The starting design was a 126-residue nanobody set against a DUF6303 family protein.

Target sequence: MTTYRVVLAQGPRGNWRLFVALPGRVADWPTEEFAGTAIPSVSARAAALGRLGYRLAAGAFWGWDEDSDTAGGVILLAGAEVQPA

Starting nanobody: QVQLQESGGGLVQAGGSLRLSCAASGGISSNYLMAWFRQAPGKAREFAAGIFWGVGAGDYEDSVKGRFTISRDNAKNTMYLQMNSLKPEDTAVYYCAAGHIYDVRDSTRPEYYDYWGKGTQVTVSS

Co-folded model of the target and the binder:
């Protein structure tokens, strides 16, 4: 029943990265990068999670949030709960 | 702009304990990685402990694991480092650091952190 948090984050050039936050070192977190600047579709995110060995937890949905970068610009993020596939 | 202020440093005998605090103000959110780095005289700044604000679990450099505990208080926007069983080799200036999680690929590398405190001295005497 353990779930983890997946984050889909917009990088400074508009590119997208998906990672699963786990206890321990950030360098060891499962990560996928997406080509281009388009927001990855829900199906593209699910495929990336599958390659990393995860799936959305039952009843989970993506929630969007925003943050500020160091230059004061807006960065978009999305999060959801996942479990090992 | 994020501002970080360390406190709690001082002089302590070997085997003793200290608790460091890092108060954050301005735009810190749950999407930050925060960390303590330390720098002994004549040495490079090195990672001691880190915490992903959103998860709350800590990561530690091997030499401090089991002796140091990193934690946070969301209501106060403050990170703590509880340092137990202190040794003379723990003597250093301790720096608080923060970086956006989307940029940090290795929590042990100082170049991934955008915001830094001014440091607090910890001195452990024999």
């Amino acid at each position: 029943m353990t779930t983890y948090r997946v984050v889909l984050a917009q990088g400074p050039r508009g590119n997208w990265r998906l990672f699963v936050a786990l206890p321990g070192r950030v360098a060891d977190w499962p990560t996928e990068e997406f080509a281009g600047t388009a927001i990855p579709s829900v199906s593209a995110r699910a495929a990336a999670l599958g390659r990393l060995g995860y799936r959305l937890a039952a009843g989970a949905f993506w929630g969007w949030d925003e943050d500020s970068d160091t230059a004061g610009g807006v960065i978009l993020l999305a999060g959801a709960e996942v479990q090992p596939a | 702009q994020v501002q970080l202020q360390e406190s709690g440093g001082g002089l302590v005998q070997a085997g003793g304990s200290l608790r460091l605090s890092c108060a954050a103000s301005g735009g810190i959110s749950s999407n930050y990685l925060m960390a303590w780095f330390r720098q002994a005289p004549g040495k490079a700044r090195e990672f001691a402990a880190g915490i992903f604000w959103g998860v709350g679990a800590g990561d530690y450099e091997d030499s401090v694991k089991g002796r140091f505990t990193i934690s946070r208080d969301n209501a106060k926007n403050t990170m703590y480092l509880q340092m137990n069983s202190l040794k003379p080799e723990d003597t250093a200036v301790y720096y608080c650091a923060a970086g956006h999680i989307y940029d940090v690929r290795d929590s042990t590398r100082p170049e991934y952190y955008d915001y830094w405190g001014k440091g607090t001295q910890v001195t452990v005497s024999s």

Residues are numbered sequentially along each chain, not by an antibody scheme. All structures and binding effects described here were predicted rather than measured.

All three binder loops met the target. In CDR1, S29 and N31 hydrogen-bonded to target D67, and L33 rested on V26. CDR2 laid F52 against target A21 and W29, and D59 beside the loop carrying G24 and R25. CDR3 stretched from target strand residues A9, R17, F19 and E33 to the loop at T70.

## Mutant 1: I101A

Binder I101, in CDR3, lay against target F19 and W29 and made a backbone hydrogen bond to R17. Following I101A, the target was predicted to be bound about as well as by the starting design, which remained the working design.

Alanine kept only the F19 contact. Binder F52, however, gained V7 and F19, and D59 bonded to the V26 backbone, which may have offset the loss.

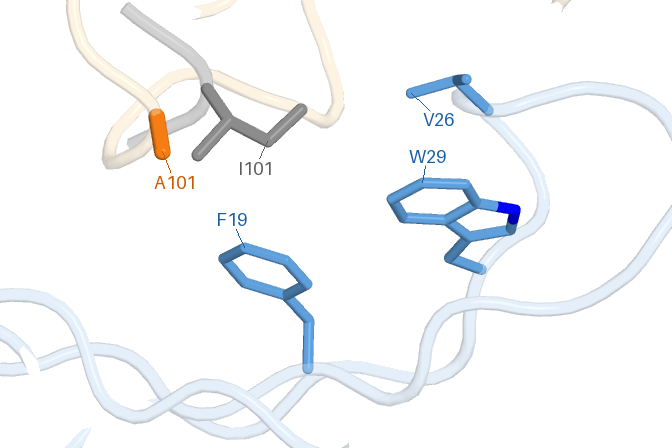
I101A beside target F19, V26 and W29, with the old side chain gray, the new one orange and target residues blue. Throughout, dashed lines are the polar contacts of just the one model drawn; the text counts only contacts that most of the models share.

## Mutant 2: S107T

Binder S107, in CDR3, touched V26 in a target helix. With S107T, the computed interface was likely worse than that of the working design, and the change was dropped.

The mutant could not be placed on the target with confidence, so its contacts offered no reliable explanation.

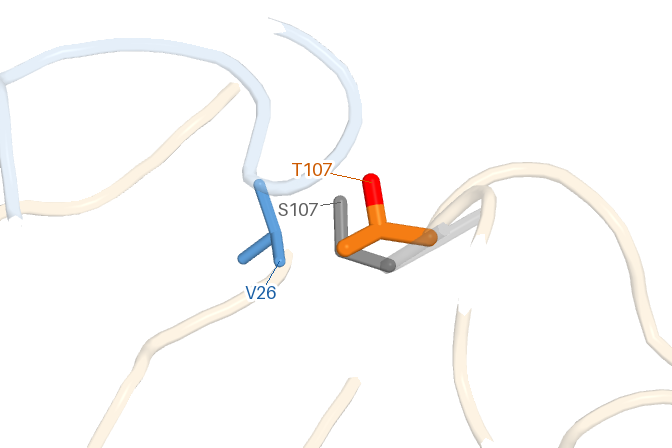
S107T shown with target V26.

## Mutant 3: G54D and A57V

In CDR2, G54 had no lasting contact and A57 only grazed target P23. Introduced together, G54D and A57V improved the predicted affinity, and this mutant became the working design.

D54 formed a salt bridge with target R5, and V57 settled against P23, although binder I101 lost its backbone bond to R17. A carboxylate suits arginine and a branched hydrocarbon suits a proline ring, so either change, or both, could have supplied the gain.

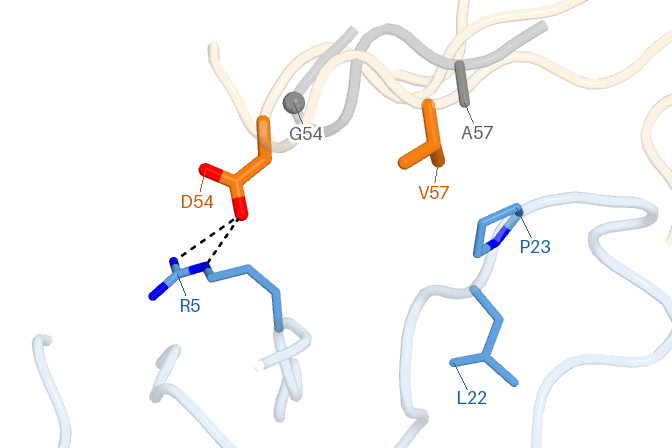
A57V and G54D with target R5, L22 and P23.

## Mutant 4: N31S

In the working design, N31 of CDR1 rested on target L77. When N31S was applied, predicted binding stayed about level, and asparagine was retained.

Serine kept the L77 contact and hydrogen-bonded to D67. Both side chains are small and can donate hydrogen bonds, which probably made them interchangeable beside this acidic patch.

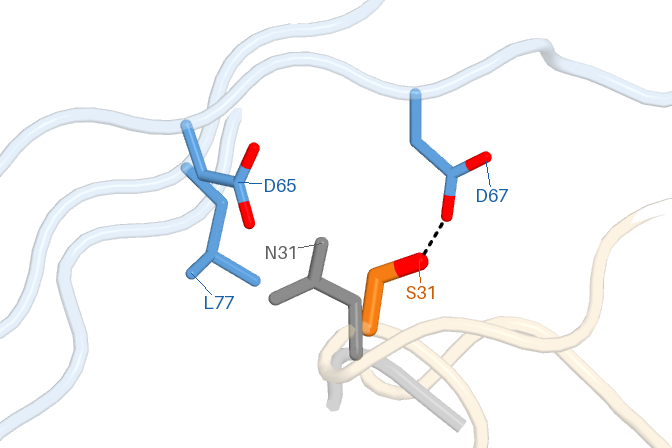
N31S with target D65, D67 and L77.

## Mutant 5: R105W and Y115L

Binder R105 lay along target R17, despite their like charges, and formed a salt bridge with E33. Y115, also in CDR3, touched T70. Following R105W and Y115L, the target was expected to be bound less well, and neither change was kept.

Tryptophan stayed against R17 but could not replace the salt bridge. Leucine made no lasting contact, and binder Y102 lost A9. Either change could have caused the decline.

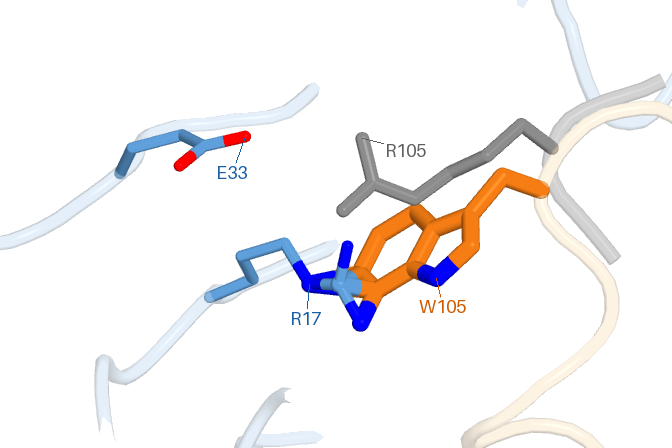
R105W with target R17 and E33.

## Mutant 6: S107T

S107T was tried again, now alongside D54 and V57, with the serine still touching target V26. The modelled interface was likely poorer than that of the working design, so serine stayed.

Threonine also touched V26, leaving the result unexplained by contacts. Its extra methyl branch may have fitted this part of CDR3 poorly, which would be consistent with both attempts.

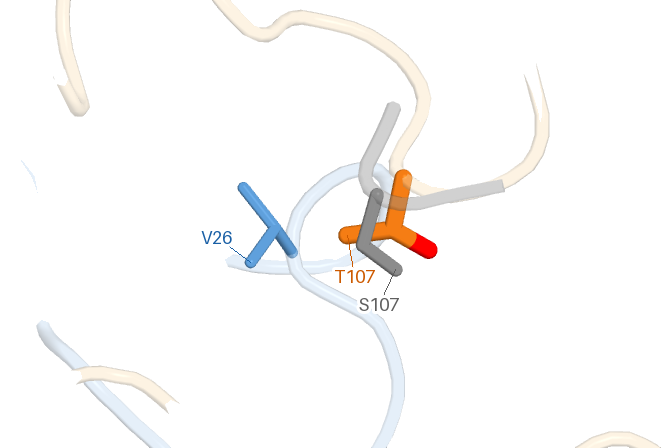
S107T beside target V26.

## Mutant 7: G58T

Binder G58, in CDR2, only brushed target G24. Introduced into the binder, G58T raised the predicted affinity and was carried forward.

The backbone of T58 hydrogen-bonded to that of G24, and neighbouring V57 gained target L22. Since the new bond did not involve the side chain, the benefit plausibly came from replacing a flexible glycine and steadying CDR2 against the target loop.

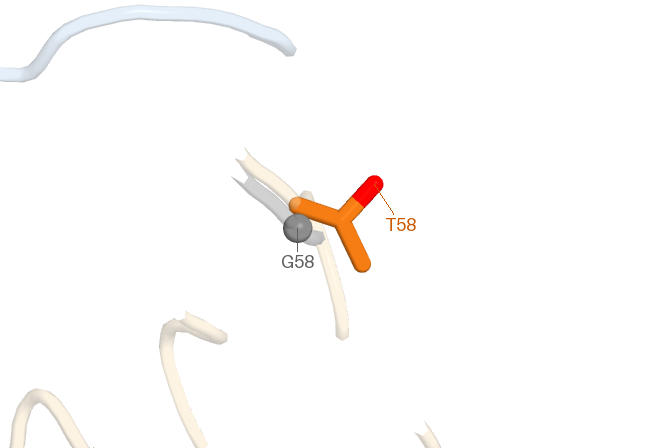
G58T, with no target residue near enough to be drawn.

## Mutant 8: R105F

Binder R105 still lay against target R17 and paired with E33. When R105F was applied alone, predicted binding went down, and the working design was unchanged.

Phenylalanine, like tryptophan, touched R17 without engaging E33. Binder N31 also lost a hydrogen bond to D65, and H100 lost contact with D67. The two aromatic replacements suggested that pairing with E33 was worth more than relieving the repulsion between arginines.

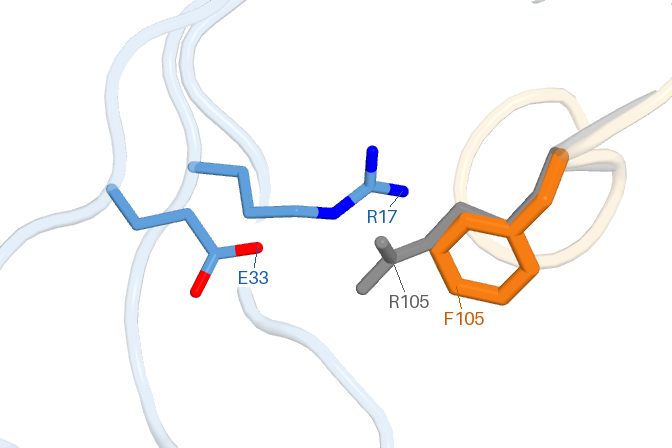
R105F with target R17 and E33.

## Mutant 9: F52Y

Binder F52, in CDR2, sat on a hydrophobic patch formed by target V7, A21 and W29. Following F52Y, the target was predicted to be held about equally well, and phenylalanine remained.

Tyrosine kept A21 and W29 but lost V7. Its ring apparently did much the same work, while its hydroxyl found no hydrogen-bond partner on the target.

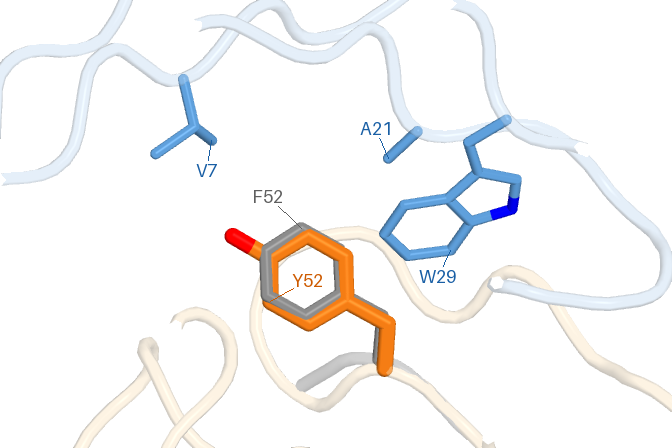
F52Y with target V7, A21 and W29.

## Mutant 10: I101A and V104L

In CDR3, I101 touched target F19 and W29, while V104 scarcely reached V26. With I101A and V104L together, the computed interface was likely worse than that of the working design, and both were discarded.

Alanine again kept only F19. Leucine reached V26 and W29, while binder N31 lost its bond to D65. The earlier tolerance of I101A cast suspicion on the leucine or the combination, but the background had since changed, so the cause remained uncertain.

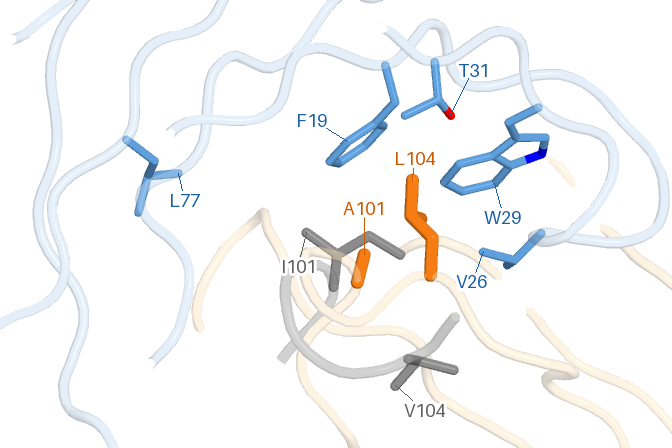
I101A and V104L with target F19, V26, W29, T31 and L77.

## Mutant 11: V55I

Binder V55, in CDR2, leaned on target R5. Introduced into the binder, V55I left the predicted affinity essentially intact and was not adopted.

Isoleucine made the same contact and found no new partner, suggesting that additional hydrocarbon had little to offer beside this arginine.

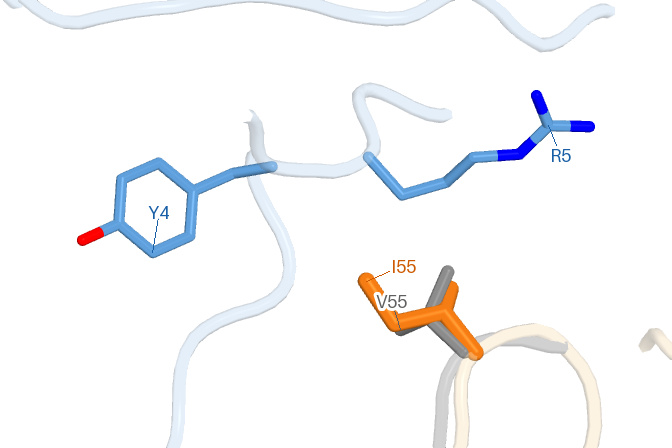
V55I with target Y4 and R5.

## Mutant 12: V55A and D59E

V55 touched target R5, while binder D59 lay against G24 and R25 and formed a salt bridge with the latter. When V55A and D59E were applied, predicted binding went up, giving a new working design.

Alanine still touched R5. Glutamate stayed against G24 and R25 but exchanged the salt bridge for a hydrogen bond to the V26 backbone. Binder V57 gained W29, while Y60 and T108 lost their contacts with R25. The longer acid may have seated CDR2 better at the start of the target helix, though its effect was not separated from that of V55A.

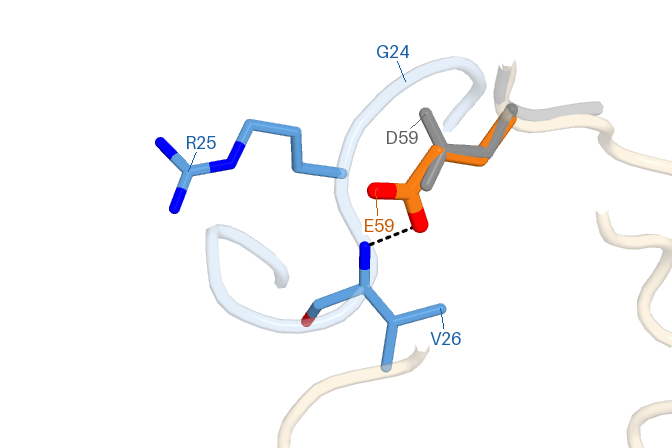
D59E with target G24, R25 and V26.

## Mutant 13: F52W and T58D

Binder F52 covered target V7, A21 and W29, and T58 made its backbone bond with G24. Following F52W and T58D, the target was expected to be bound about as well as before, and the pair was set aside.

Tryptophan reached R5 and kept V7 and A21, but left W29. In CDR3, H100 gained a bond to D67, I101 traded W29 for V7, and Y102 lost a bond to N15. Aspartate preserved the G24 bond, consistent with an interaction that did not require threonine specifically.

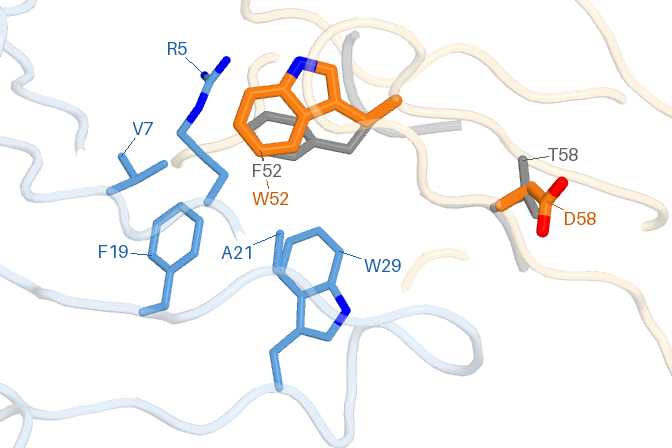
F52W and T58D with target R5, V7, F19, A21 and W29.

## Mutant 14: H100F and D114Q

In CDR3, H100 rested on target I75 and L77, and D114 touched T70. With H100F and D114Q, the predicted interface was far worse than that of the working design, and neither change was retained.

The binder shifted on the target. Phenylalanine touched D65, E66 and D67 as well as I75 and L77, and glutamine lay against I75. CDR1 formed new bonds to D65 and R5, but S29 lost D67, A55 lost R5 and Y102 lost A9. A nonpolar ring among acids may have been a poor match, although D114Q could equally have disturbed the pose.

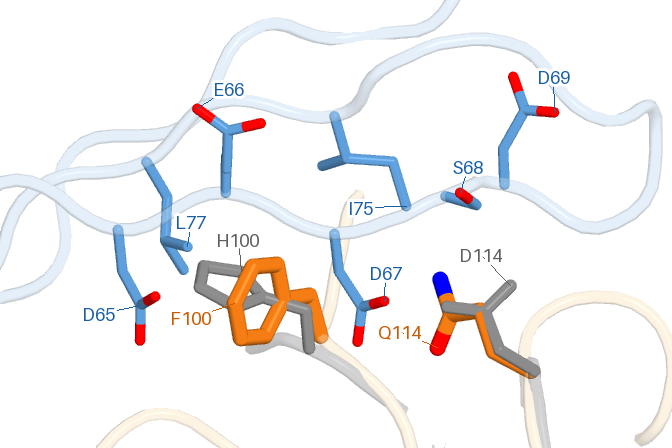
H100F and D114Q with target D65, E66, D67, S68, D69, I75 and L77, the old binder laid onto the new pose.

## Mutant 15: Y102N

Binder Y102, in CDR3, spread across target A9, Q10, G11, P12 and R17, with a hydrogen bond to N15 and a backbone bond to R17. Introduced into the binder, Y102N improved the predicted affinity and joined the working design.

Asparagine gave up the ring's broad coverage but kept the R17 backbone bond, hydrogen-bonded to the Q10 backbone and touched I75. Binder H100 gained a bond to D67, and D103 reached P12. A compact amide probably matched the exposed backbone of this strand and let its neighbours settle.

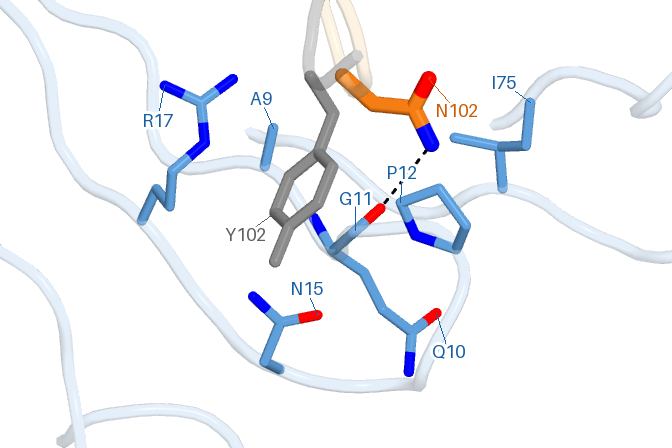
Y102N with target A9, Q10, G11, P12, N15, R17 and I75.

## Mutant 16: D106Q

Binder D106, in CDR3, touched A27 in the target helix. When D106Q was applied, predicted binding fell sharply, so aspartate was kept.

Glutamine made no lasting contact. Binder N31 lost its bond to D67, L33 lost V26 and H100 lost L77, while gains included a salt bridge from D103 to R17. One small contact hardly explained so large an effect. The short acid may have supported the shape of CDR3, or its charge may have suited the nearby helix.

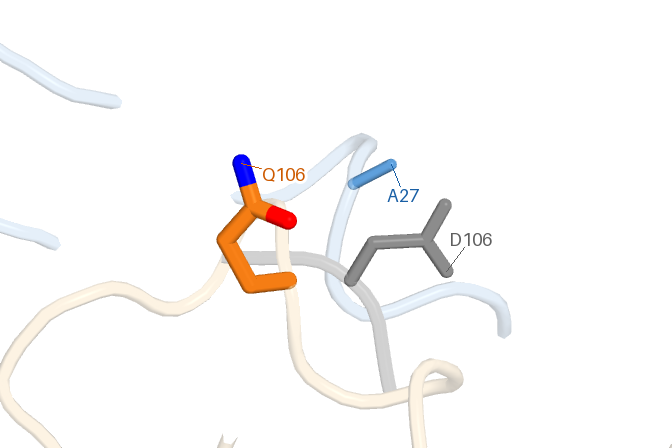
D106Q with target A27.

## Mutant 17: F52W

F52W was now tested alone, replacing the ring that covered target V7, A21 and W29. Following this change, the target was predicted to be bound less well, and F52 stayed.

Tryptophan kept all those partners and added R5, and binder V104 gained a backbone bond to R17. However, L33 lost V26, A55 lost R5 and V57 lost A21. The larger ring probably displaced neighbouring contacts, as it also seemed to do in the neutral pairing with T58D.

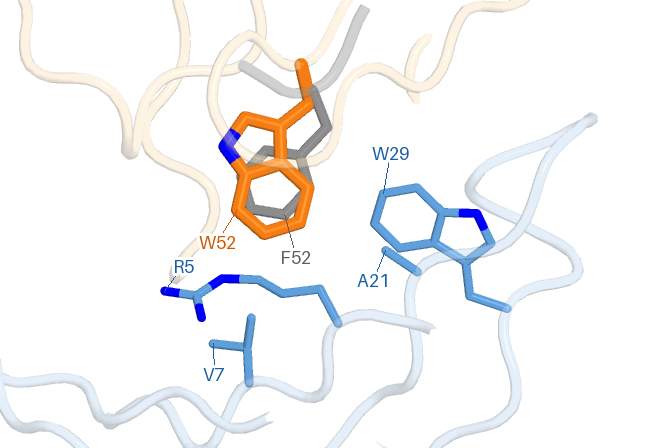
F52W with target R5, V7, A21 and W29.

## Mutant 18: S29M

Binder S29, in CDR1, hydrogen-bonded to target D67. With S29M, the computed interface was likely equal to that of the working design, and the change was not taken up.

Methionine had no lasting target contact, while binder V104 gained a backbone bond to R17. The serine's bond appeared dispensable, perhaps because N31 and H100 also served D67.

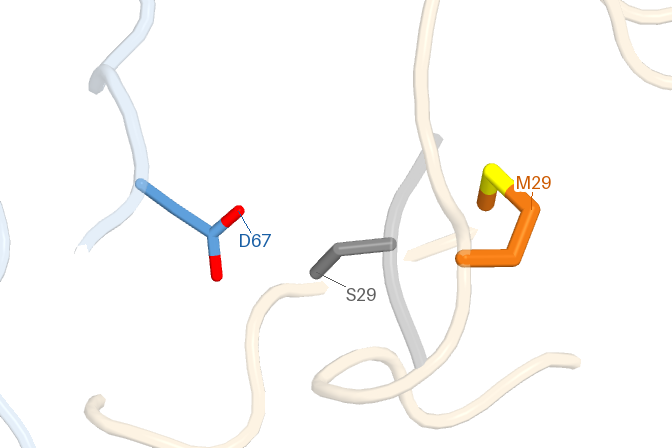
S29M with target D67.

## The resulting design

The best design overall was mutant 15, carrying G54D, V55A, A57V, G58T, D59E and Y102N. It was predicted to bind far better than the starting nanobody, with a confidently modelled interface.

Final sequence: QVQLQESGGGLVQAGGSLRLSCAASGGISSNYLMAWFRQAPGKAREFAAGIFWDAGVTEYEDSVKGRFTISRDNAKNTMYLQMNSLKPEDTAVYYCAAGHINDVRDSTRPEYYDYWGKGTQVTVSS

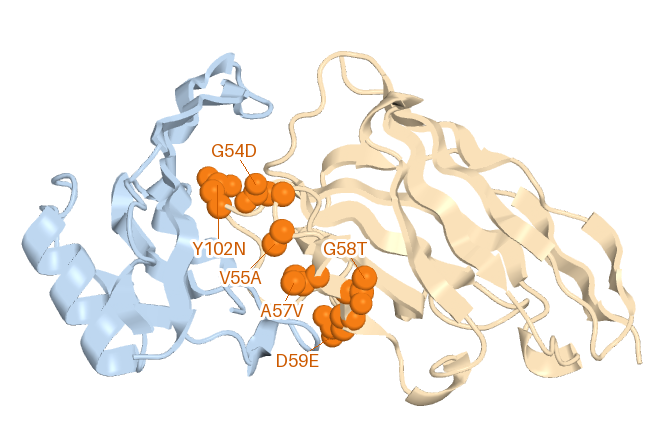
The whole final complex, with the target pale blue, the binder pale orange and the side chains that differ from the start as orange spheres.

## What the target wanted

The predictions favored a CDR2 fitted closely to the target surface from R5 to V26. It had an acid at binder position 54 facing R5, valine at 57 on A21 through P23, threonine rather than glycine at 58 beside G24, and glutamate at 59 reaching the V26 backbone. Position 55 needed no more than alanine. Of these, only G58T was shown to help on its own. The V7, A21 and W29 patch suited a single aromatic ring at 52.

In CDR3, the predictions favored asparagine at 102 against the Q10 backbone, arginine at 105 paired with E33, aspartate at 106 by A27 and serine at 107 by V26. Histidine at 100 joined a small hydrogen-bond donor at CDR1 position 31 in serving target D67 and L77, while position 29 was permissive.

The changes to avoid, on these predictions, were aromatics at 105, threonine at 107, tryptophan alone at 52 and the pairing of I101A with V104L. The largest computed losses came from D106Q and from H100F with D114Q. Well-placed polar groups and modest side chains generally served this surface better than added bulk.